# Tuning a minibinder against a YdhG-like protein

The target is a YdhG-like domain-containing protein from Actinomycetes. Its binding site is made mostly of loops and strands, and mixes aromatic, small and positively charged side chains.

Target sequence: MHMTVIDDYLAGYDGEHRRLMDQLRALIEQLAPQAEQAMAWGMPTYKVNGNLVHFAAGKRHVGFYPGADGVALVAERADAMGLKRSKGAIQFPLDRPLPVELVTEVVRFRLEQQLAKRR

Starting minibinder, 91 residues: GLEDIPPEVAERARRKAERLYEEAKRRGDDPSEDPFPGLTRKQIRAALKVMIAVVKDPEMRAYLQEALAEAGLEDEGDDFVYDEEFLKILD

Co-folded model of the target and the binder:
């Protein structure tokens, strides 16, 4: 079995960045096993009829990029949890557990949006 | 930064933005599709932010702003260097 482009990206990381990105990858792949893997916007990317989600290592965090609709879905909860965010991104600090329930909700929502599209 | 864009950079950025917008319109691409294959996040962010700063057409600006937002790049620092490598992105 050949390595994917996301495997190649992750090979450059260890420590807490790698740990958190491994967890995020595992969760996304469990929720969207049909997703194609690619590099887009310089980031690991999952695609289902277009971009589903991206993630990437930040300086002191892992960035999760589910698109503006995905961020908007959980923005109030992310704020209440003290997670930094922008219109298209939510930051996961390296010293906290991955927020599995929040990621699950966002990925499921985004997957439903993408499955509603026909390419 | 974005307040002091050299005129030759601004002109290249406007031309690049026009090409990207016209190509996306022609192909029906949505703004979430990456038109910069092989570039780093830093390079893409710099190109988009400069293009957004210099385009005057509101439809082109909206397209570029939507692309920046879909890729999650709108709130990443503004550490721009207008060197030869950056100018090649705008070709």
């Amino acid at each position: 079995m050949h390595m994917t482009v996301i495997d190649d990206y992750l090979a450059g990381y260890d420590g807490e960045h790698r740990r958190l990105m491994d967890q995020l990858r595992a969760l996304i792949e469990q929720l969207a096993p049909q997703a194609e893997q690619a590099m887009a916007w310089g980031m690991p990317t999952y695609k289902v009829n277009g971009n589903l989600v991206h993630f990437a290592a930040g300086k002191r965090h892992v960035g999760f990029y589910p698109g503006a609709d995905g961020v908007a879905l959980v923005a109030e909860r992310a704020d209440a949890m003290g997670l930094k965010r922008s219109k298209g991104a939510i930051q996961f600090p390296l010293d906290r557990p991955l927020p599995v329930e929040l990621v699950t909700e966002v990925v499921r929502f985004r997957l439903e949006q993408q499955l509603a599209k026909r390419r | 930064g974005l307040e002091d864009i050299p005129p030759e950079v601004a002109e290249r950025a406007r031309r690049k933005a026009e090409r990207l917008y016209e190509e996306a319109k022609r192909r029906g691409d949505d703004p979430s599709e990456d038109p910069f294959p092989g570039l780093t996040r830093k390079q893409i962010r710099a190109a988009l932010k400069v293009m957004i700063a210099v385009v005057k057409d509101p439809e082109m600006r909206a397209y570029l702003q939507e692309a920046l937002a879909e890729a999650g790049l709108e709130d990443e620092g503004d550490d721009f260097v207008y060197d030869e490598e950056f100018l090649k992105i705008l070709d």

All structures and binding effects described here are computed; none has been measured. Each variant modifies the baseline, meaning the best design so far, and is compared with it. Substitutions are always in the binder, and target residues are labelled as such.

## 1. D34E

Q: Asp34, in a binder loop, rests against target Ala40 and Trp41 and hydrogen-bonds to that tryptophan's backbone. What does lengthening it with D34E do?

A: Computed binding goes down, and no reliable bound structure emerges. The charge is kept, so the extra methylene may misplace the hydrogen-bonding group.

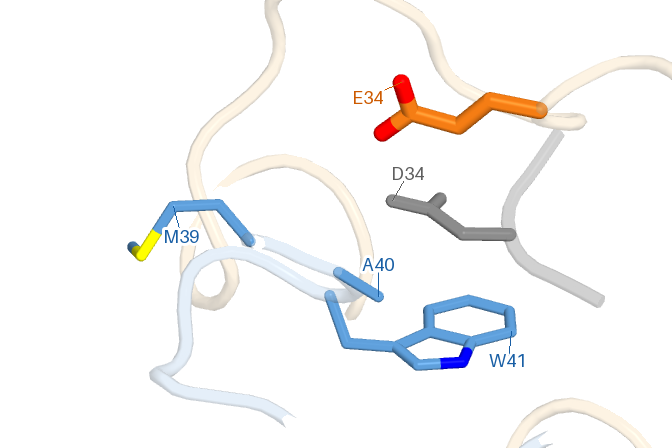
D34E laid onto the baseline pose, with the old side chain gray, the new one orange, and target Met39, Ala40 and Trp41 blue. In every panel, a dashed line is a polar contact in that particular model; the text follows the consensus of the predictions, so the two can differ.

## 2. F36D

Q: Phe36, in the same loop, lies against target Trp41. How does F36D fare?

A: It underperforms badly in silico and cannot be placed with confidence. A small, charged side chain is probably a poor replacement for a ring covering the tryptophan.

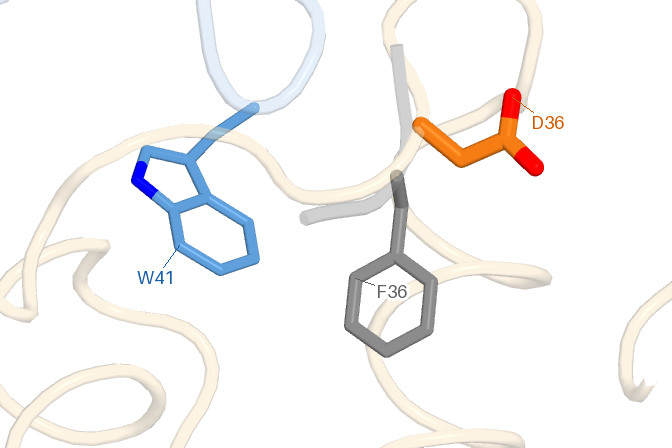
F36D beside target Trp41.

## 3. D34A

Q: D34A trims away the carboxylate that bonds to the backbone of target Trp41. What follows?

A: The predicted effect is strongly negative, leaving the binding mode uncertain. Alanine's side chain cannot accept a hydrogen bond, which suggests that this bond helps anchor the loop.

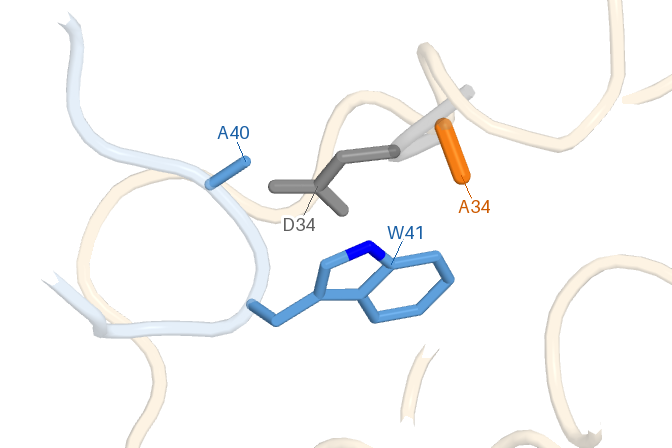
D34A beside target Ala40 and Trp41.

## 4. R41E

Q: The binder's Arg41, in helix 2, touches target Gly42 and Met43 and both contacts and hydrogen-bonds to target Tyr65. What happens when R41E reverses its charge?

A: The variant is expected to be a much weaker binder, with no dependable pose. Glutamate lacks arginine's reach and its hydrogen-bond donors, and either loss could matter.

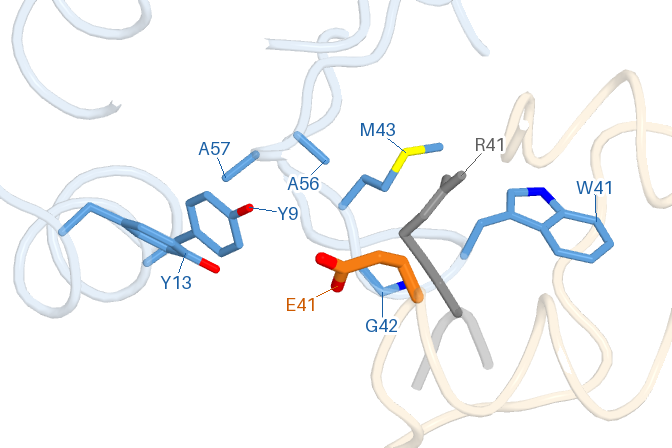
R41E with nearby target residues, including Trp41, Gly42 and Met43.

## 5. E70D+G72E+L73P

Q: Glu70 in helix 3 grazes target His54, Gly67 and Ala68. In the following loop, Gly72 brushes target Tyr65, Gly88 and Ala89, and Leu73 skims target Trp41. What comes of E70D+G72E+L73P?

A: Computed binding is essentially unchanged, so the baseline stays. The binder shifts: Asp70 hydrogen-bonds to target Ser86 and, through its backbone, to target Tyr65, while Glu72 and Pro73 find no lasting partner. New contacts with target Ala56, Lys59 and Lys87 may offset losses, as binder Ser32 gives up its backbone bonds to target Trp41 and Asn51, and binder Asp34 stops packing against that tryptophan.

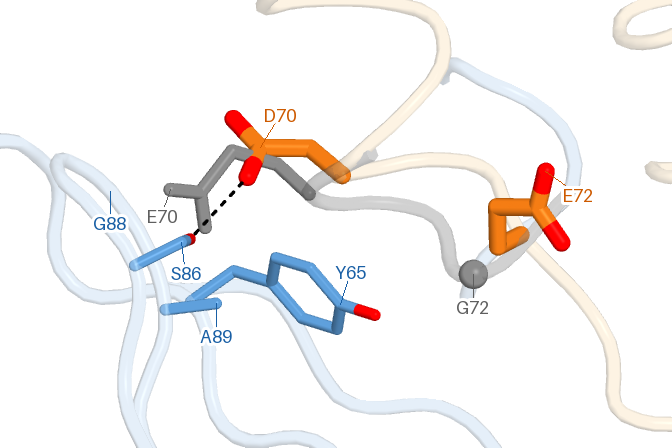
E70D and G72E near target Tyr65, Ser86, Gly88 and Ala89, with the old binder laid onto the new pose.

## 6. E33L+E74F+E76D

Q: These loop glutamates only skim the surface: Glu33 near target Trp41, Lys47, Gly50 and Asn51, Glu74 near target Ser86 and Lys87, and Glu76 near target Tyr65. What does E33L+E74F+E76D do?

A: Computed binding drops sharply, and the complex is poorly defined. Removing negative charges near target lysines may be responsible, though no single substitution can be blamed.

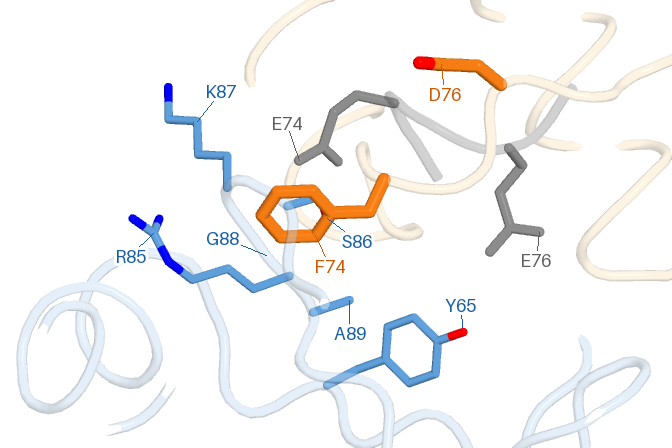
E74F and E76D laid onto the baseline pose, near target Tyr65, Ser86 and Lys87.

## 7. D34F

Q: D34F puts an aromatic ring where Asp34 meets target Ala40 and Trp41. How does that compare?

A: It heavily underperforms in silico, without a trustworthy pose. The ring cannot reproduce the hydrogen bond and may be too bulky here.

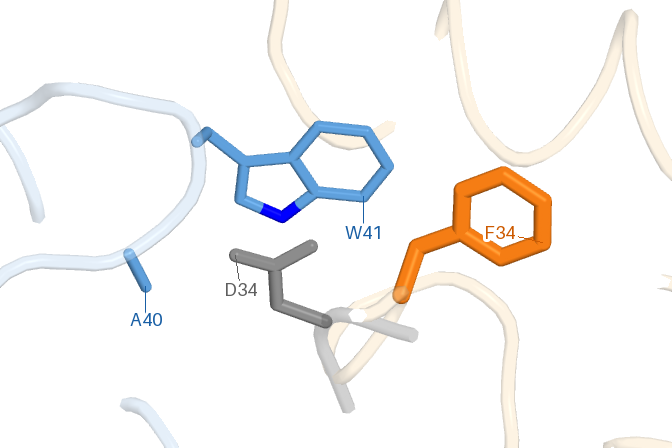
D34F next to target Ala40 and Trp41.

## 8. D34N

Q: D34N keeps roughly the shape that Asp34 presents to the backbone of target Trp41, but removes the charge. What is the result?

A: A far weaker binder is expected, and its placement is unresolved. Shape alone seems insufficient, perhaps because an amide accepts hydrogen bonds less strongly than a carboxylate.

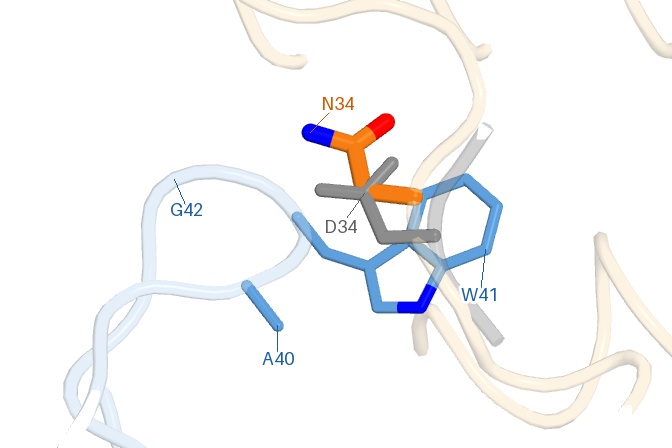
D34N with target Ala40, Trp41 and Gly42.

## 9. F36Y

Q: F36Y adds a hydroxyl to the ring lying against target Trp41. Which way does the prediction move?

A: The predicted effect is negative, though milder than with aspartate, and the new contacts are uncertain. The ring may preserve some packing while its polar tip fits poorly.

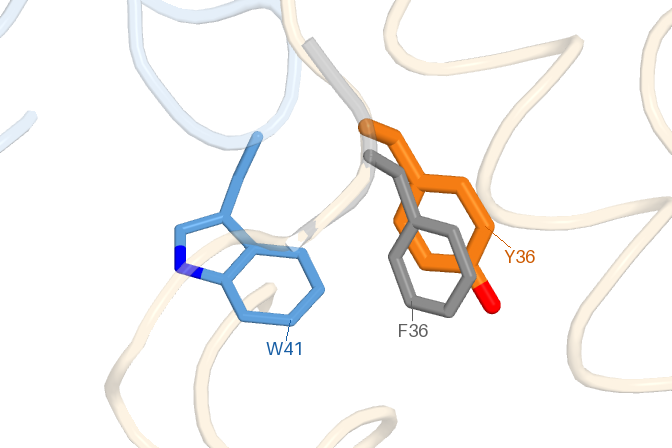
F36Y next to target Trp41.

## 10. D34V

Q: D34V offers target Ala40 and Trp41 a compact, nonpolar neighbour in place of Asp34. How does it do?

A: Computed binding falls steeply, with no clear docking arrangement. Valine forfeits the side-chain hydrogen bond, and its branching may also strain the loop.

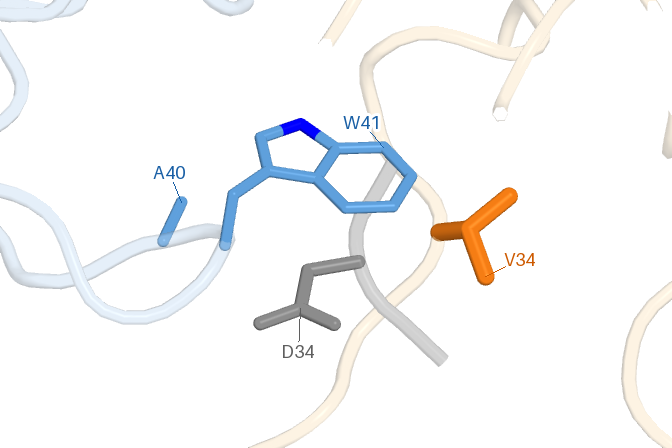
D34V alongside target Ala40 and Trp41.

## 11. A67S+A69I+A71S

Q: In helix 3, Ala67 just reaches target Trp41, Ala69 rests on target Lys87, and Ala71 sits against target Trp41. What does A67S+A69I+A71S bring?

A: It greatly outperforms the baseline in silico and replaces it. Both serines contact target Trp41, and Ile69 lies on target Lys87. Binder Glu70 now meets the tryptophan and hydrogen-bonds to target His54, while binder Arg41 switches its hydrogen bond from target Tyr65 to the backbone of target Trp41. The helix appears better seated, but this variant alone cannot say which substitution is responsible.

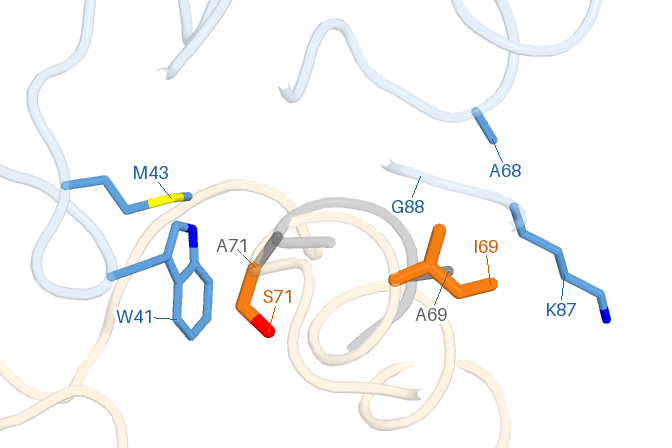
A71S and A69I with target Trp41, Met43, Ala68, Lys87 and Gly88.

## 12. I69A

Q: I69A returns the residue on target Lys87 to alanine while keeping both new serines. What happens?

A: The predicted effect is large and negative, and the pose becomes unreliable. This isolates Ile69 as important, probably because its larger surface covers the hydrocarbon part of the lysine.

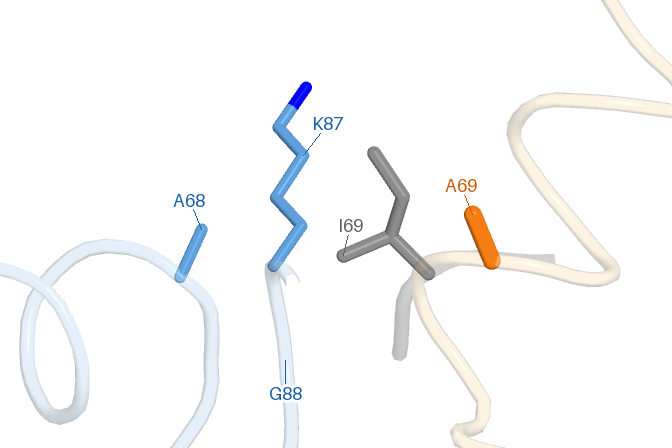
I69A near target Ala68, Lys87 and Gly88.

## 13. D34S

Q: Asp34 still touches target Ala40 and bonds to the backbone of target Trp41. What if D34S supplies a hydroxyl instead?

A: The variant is expected to bind much more weakly, in no well-defined position. Serine can form hydrogen bonds, but likely lacks the necessary reach and charge.

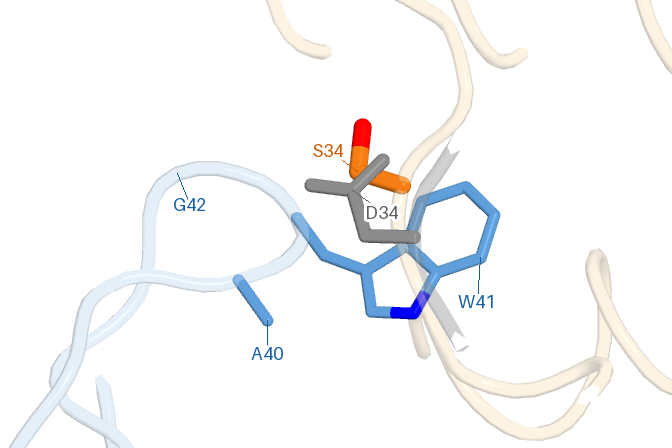
D34S beside target Ala40, Trp41 and Gly42.

## 14. E33L+S67I+E70R

Q: Glu33 now forms a salt bridge with target Lys47. Ser67 and Glu70 touch target Trp41, and Glu70 also bonds to target His54. How does E33L+S67I+E70R fare?

A: It underperforms by a wide margin in silico, and its contacts cannot be assigned. The missing salt bridge, crowding at the tryptophan and the reversed charge are all plausible causes.

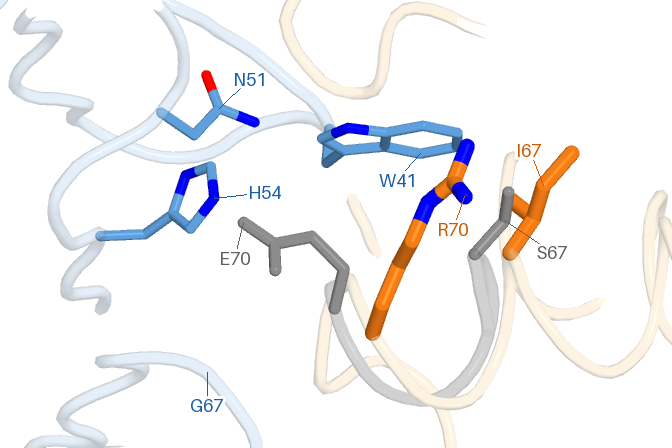
E70R and S67I among target Trp41, Asn51, His54 and Gly67.

## 15. S71A

Q: Ser71 lies against target Trp41. What does restoring alanine with S71A do?

A: Computed binding goes up, making this the baseline, with Ser67 and Ile69 retained. Ala71 touches the same tryptophan, so the contacts alone do not explain the gain. A methyl group may be easier to bury there than a hydroxyl.

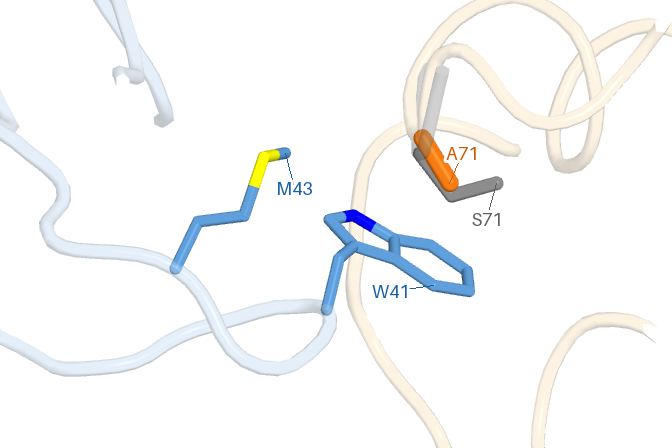
S71A beside target Trp41 and Met43.

## 16. E70R

Q: Glu70 contacts target Trp41 and hydrogen-bonds to target His54. What does E70R do by itself?

A: The predicted effect is severely negative, and no convincing complex results. Arginine probably cannot replace glutamate as an acceptor for the histidine, and it brings positive charge to a site bearing lysines.

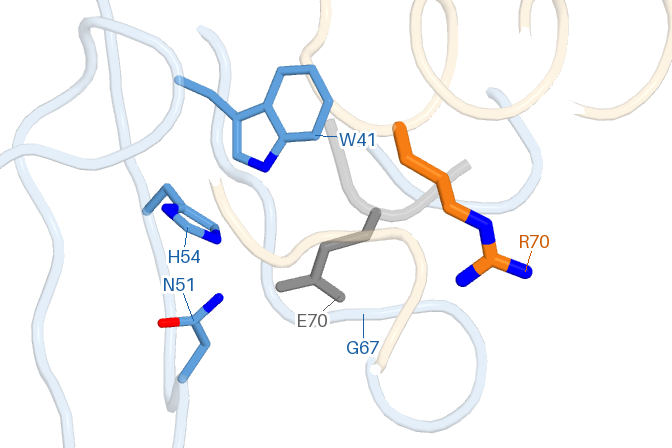
E70R with target Trp41, Asn51, His54 and Gly67.

## 17. E33L+D34I+L48M

Q: Glu33 pairs with target Lys47, Asp34 bonds to the backbone of target Trp41, and Leu48 in helix 2 grazes that tryptophan. What follows from E33L+D34I+L48M?

A: Computed binding goes far down. Leu33, Met48 and binder Leu73 settle against target Trp41, but Ile34 makes no stable contact. Binder Pro35 and Phe36 leave the tryptophan, and Ser32 loses its bond to target Asn51. Added nonpolar contact apparently cannot make up for the loop's disrupted grip.

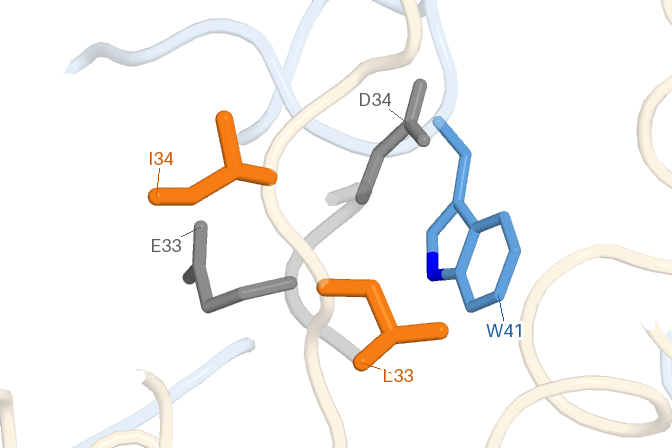
D34I and E33L near target Trp41, with the old binder laid onto the new pose.

## 18. G72E

Q: Gly72 lightly touches target Tyr65 and Ala89. How does G72E fare alone?

A: A much weaker binder is expected, with an uncertain pose. This loop position may need glycine's small size or flexibility. Variant 5 carries the same substitution without a net loss, perhaps because its neighbours and pose differ.

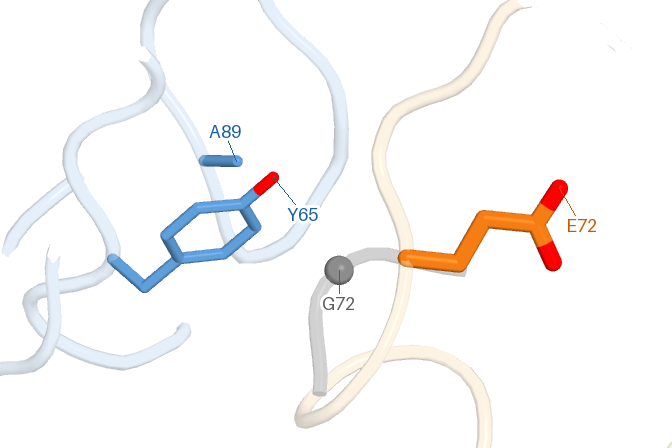
G72E near target Tyr65 and Ala89.

## 19. F36M+I69Q+E70L

Q: Phe36 rests on target Trp41, Ile69 on target Lys87, and Glu70 engages target Trp41 and His54. What is the effect of F36M+I69Q+E70L?

A: The variant strongly underperforms in silico. Met36 has no steady partner, Gln69 makes only glancing contact, and Leu70 moves to target Lys87. Binder Glu66 gains a salt bridge to that lysine, and binder Leu48 and Leu73 meet the tryptophan. However, binder Ser32, Glu33 and Arg41 lose their polar links to target Asn51, Lys47 and Trp41, respectively. Together, the losses seem to outweigh the gains.

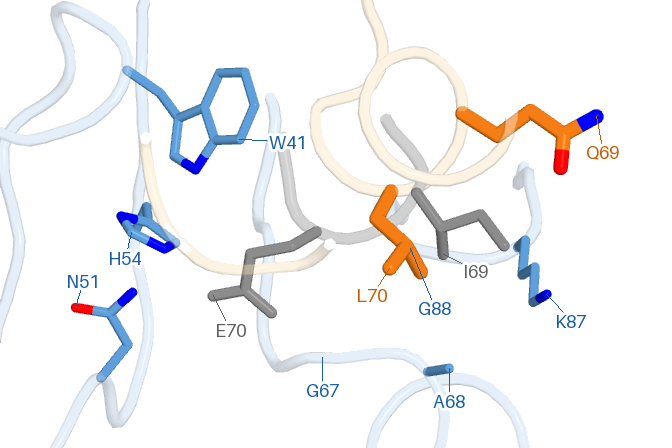
E70L and I69Q with target residues including Trp41, His54 and Lys87.

## What this target wants from a binder

The best design is variant 15, which differs from the start by A67S+A69I. It is expected to be a much stronger binder, and its interface is modelled with confidence.

Final sequence: GLEDIPPEVAERARRKAERLYEEAKRRGDDPSEDPFPGLTRKQIRAALKVMIAVVKDPEMRAYLQESLIEAGLEDEGDDFVYDEEFLKILD

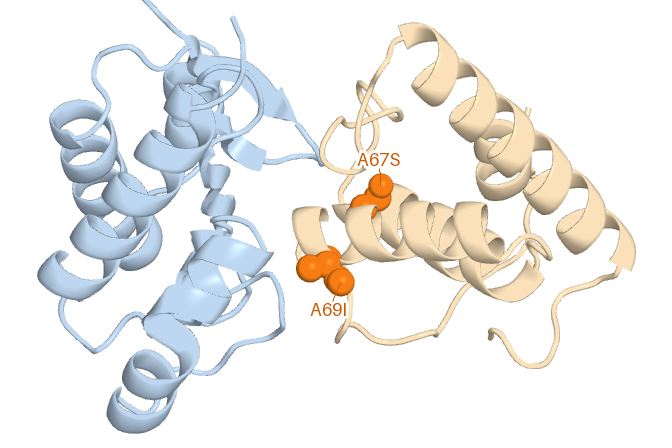
The final complex, with the target pale blue, the binder pale orange, and side chains that differ from the start as orange spheres.

The predictions favor a binder that surrounds target Trp41. Binder Pro35, Phe36, Ile44, Ser67 and Ala71 line it, with phenylalanine preferred over tyrosine or aspartate at 36, and alanine over serine at 71. The separate contribution of Ser67 is untested. Against target Lys87, the larger nonpolar Ile69 is strongly favored over alanine.

The predictions also favor precise polar partners around this packing: Asp34 and Arg41 for the backbone of target Trp41, and Glu70 for target His54. The backbone bonds of binder Ser32 and the contacts of Glu33 and Glu74 with target Lys47 and Lys87 complete the interface, although none is tested alone.

They argue against replacing Asp34, even with close relatives, reversing the charge at binder positions 41 or 70, putting glutamate alone at 72, or trading the loop's polar bonds for extra nonpolar contact.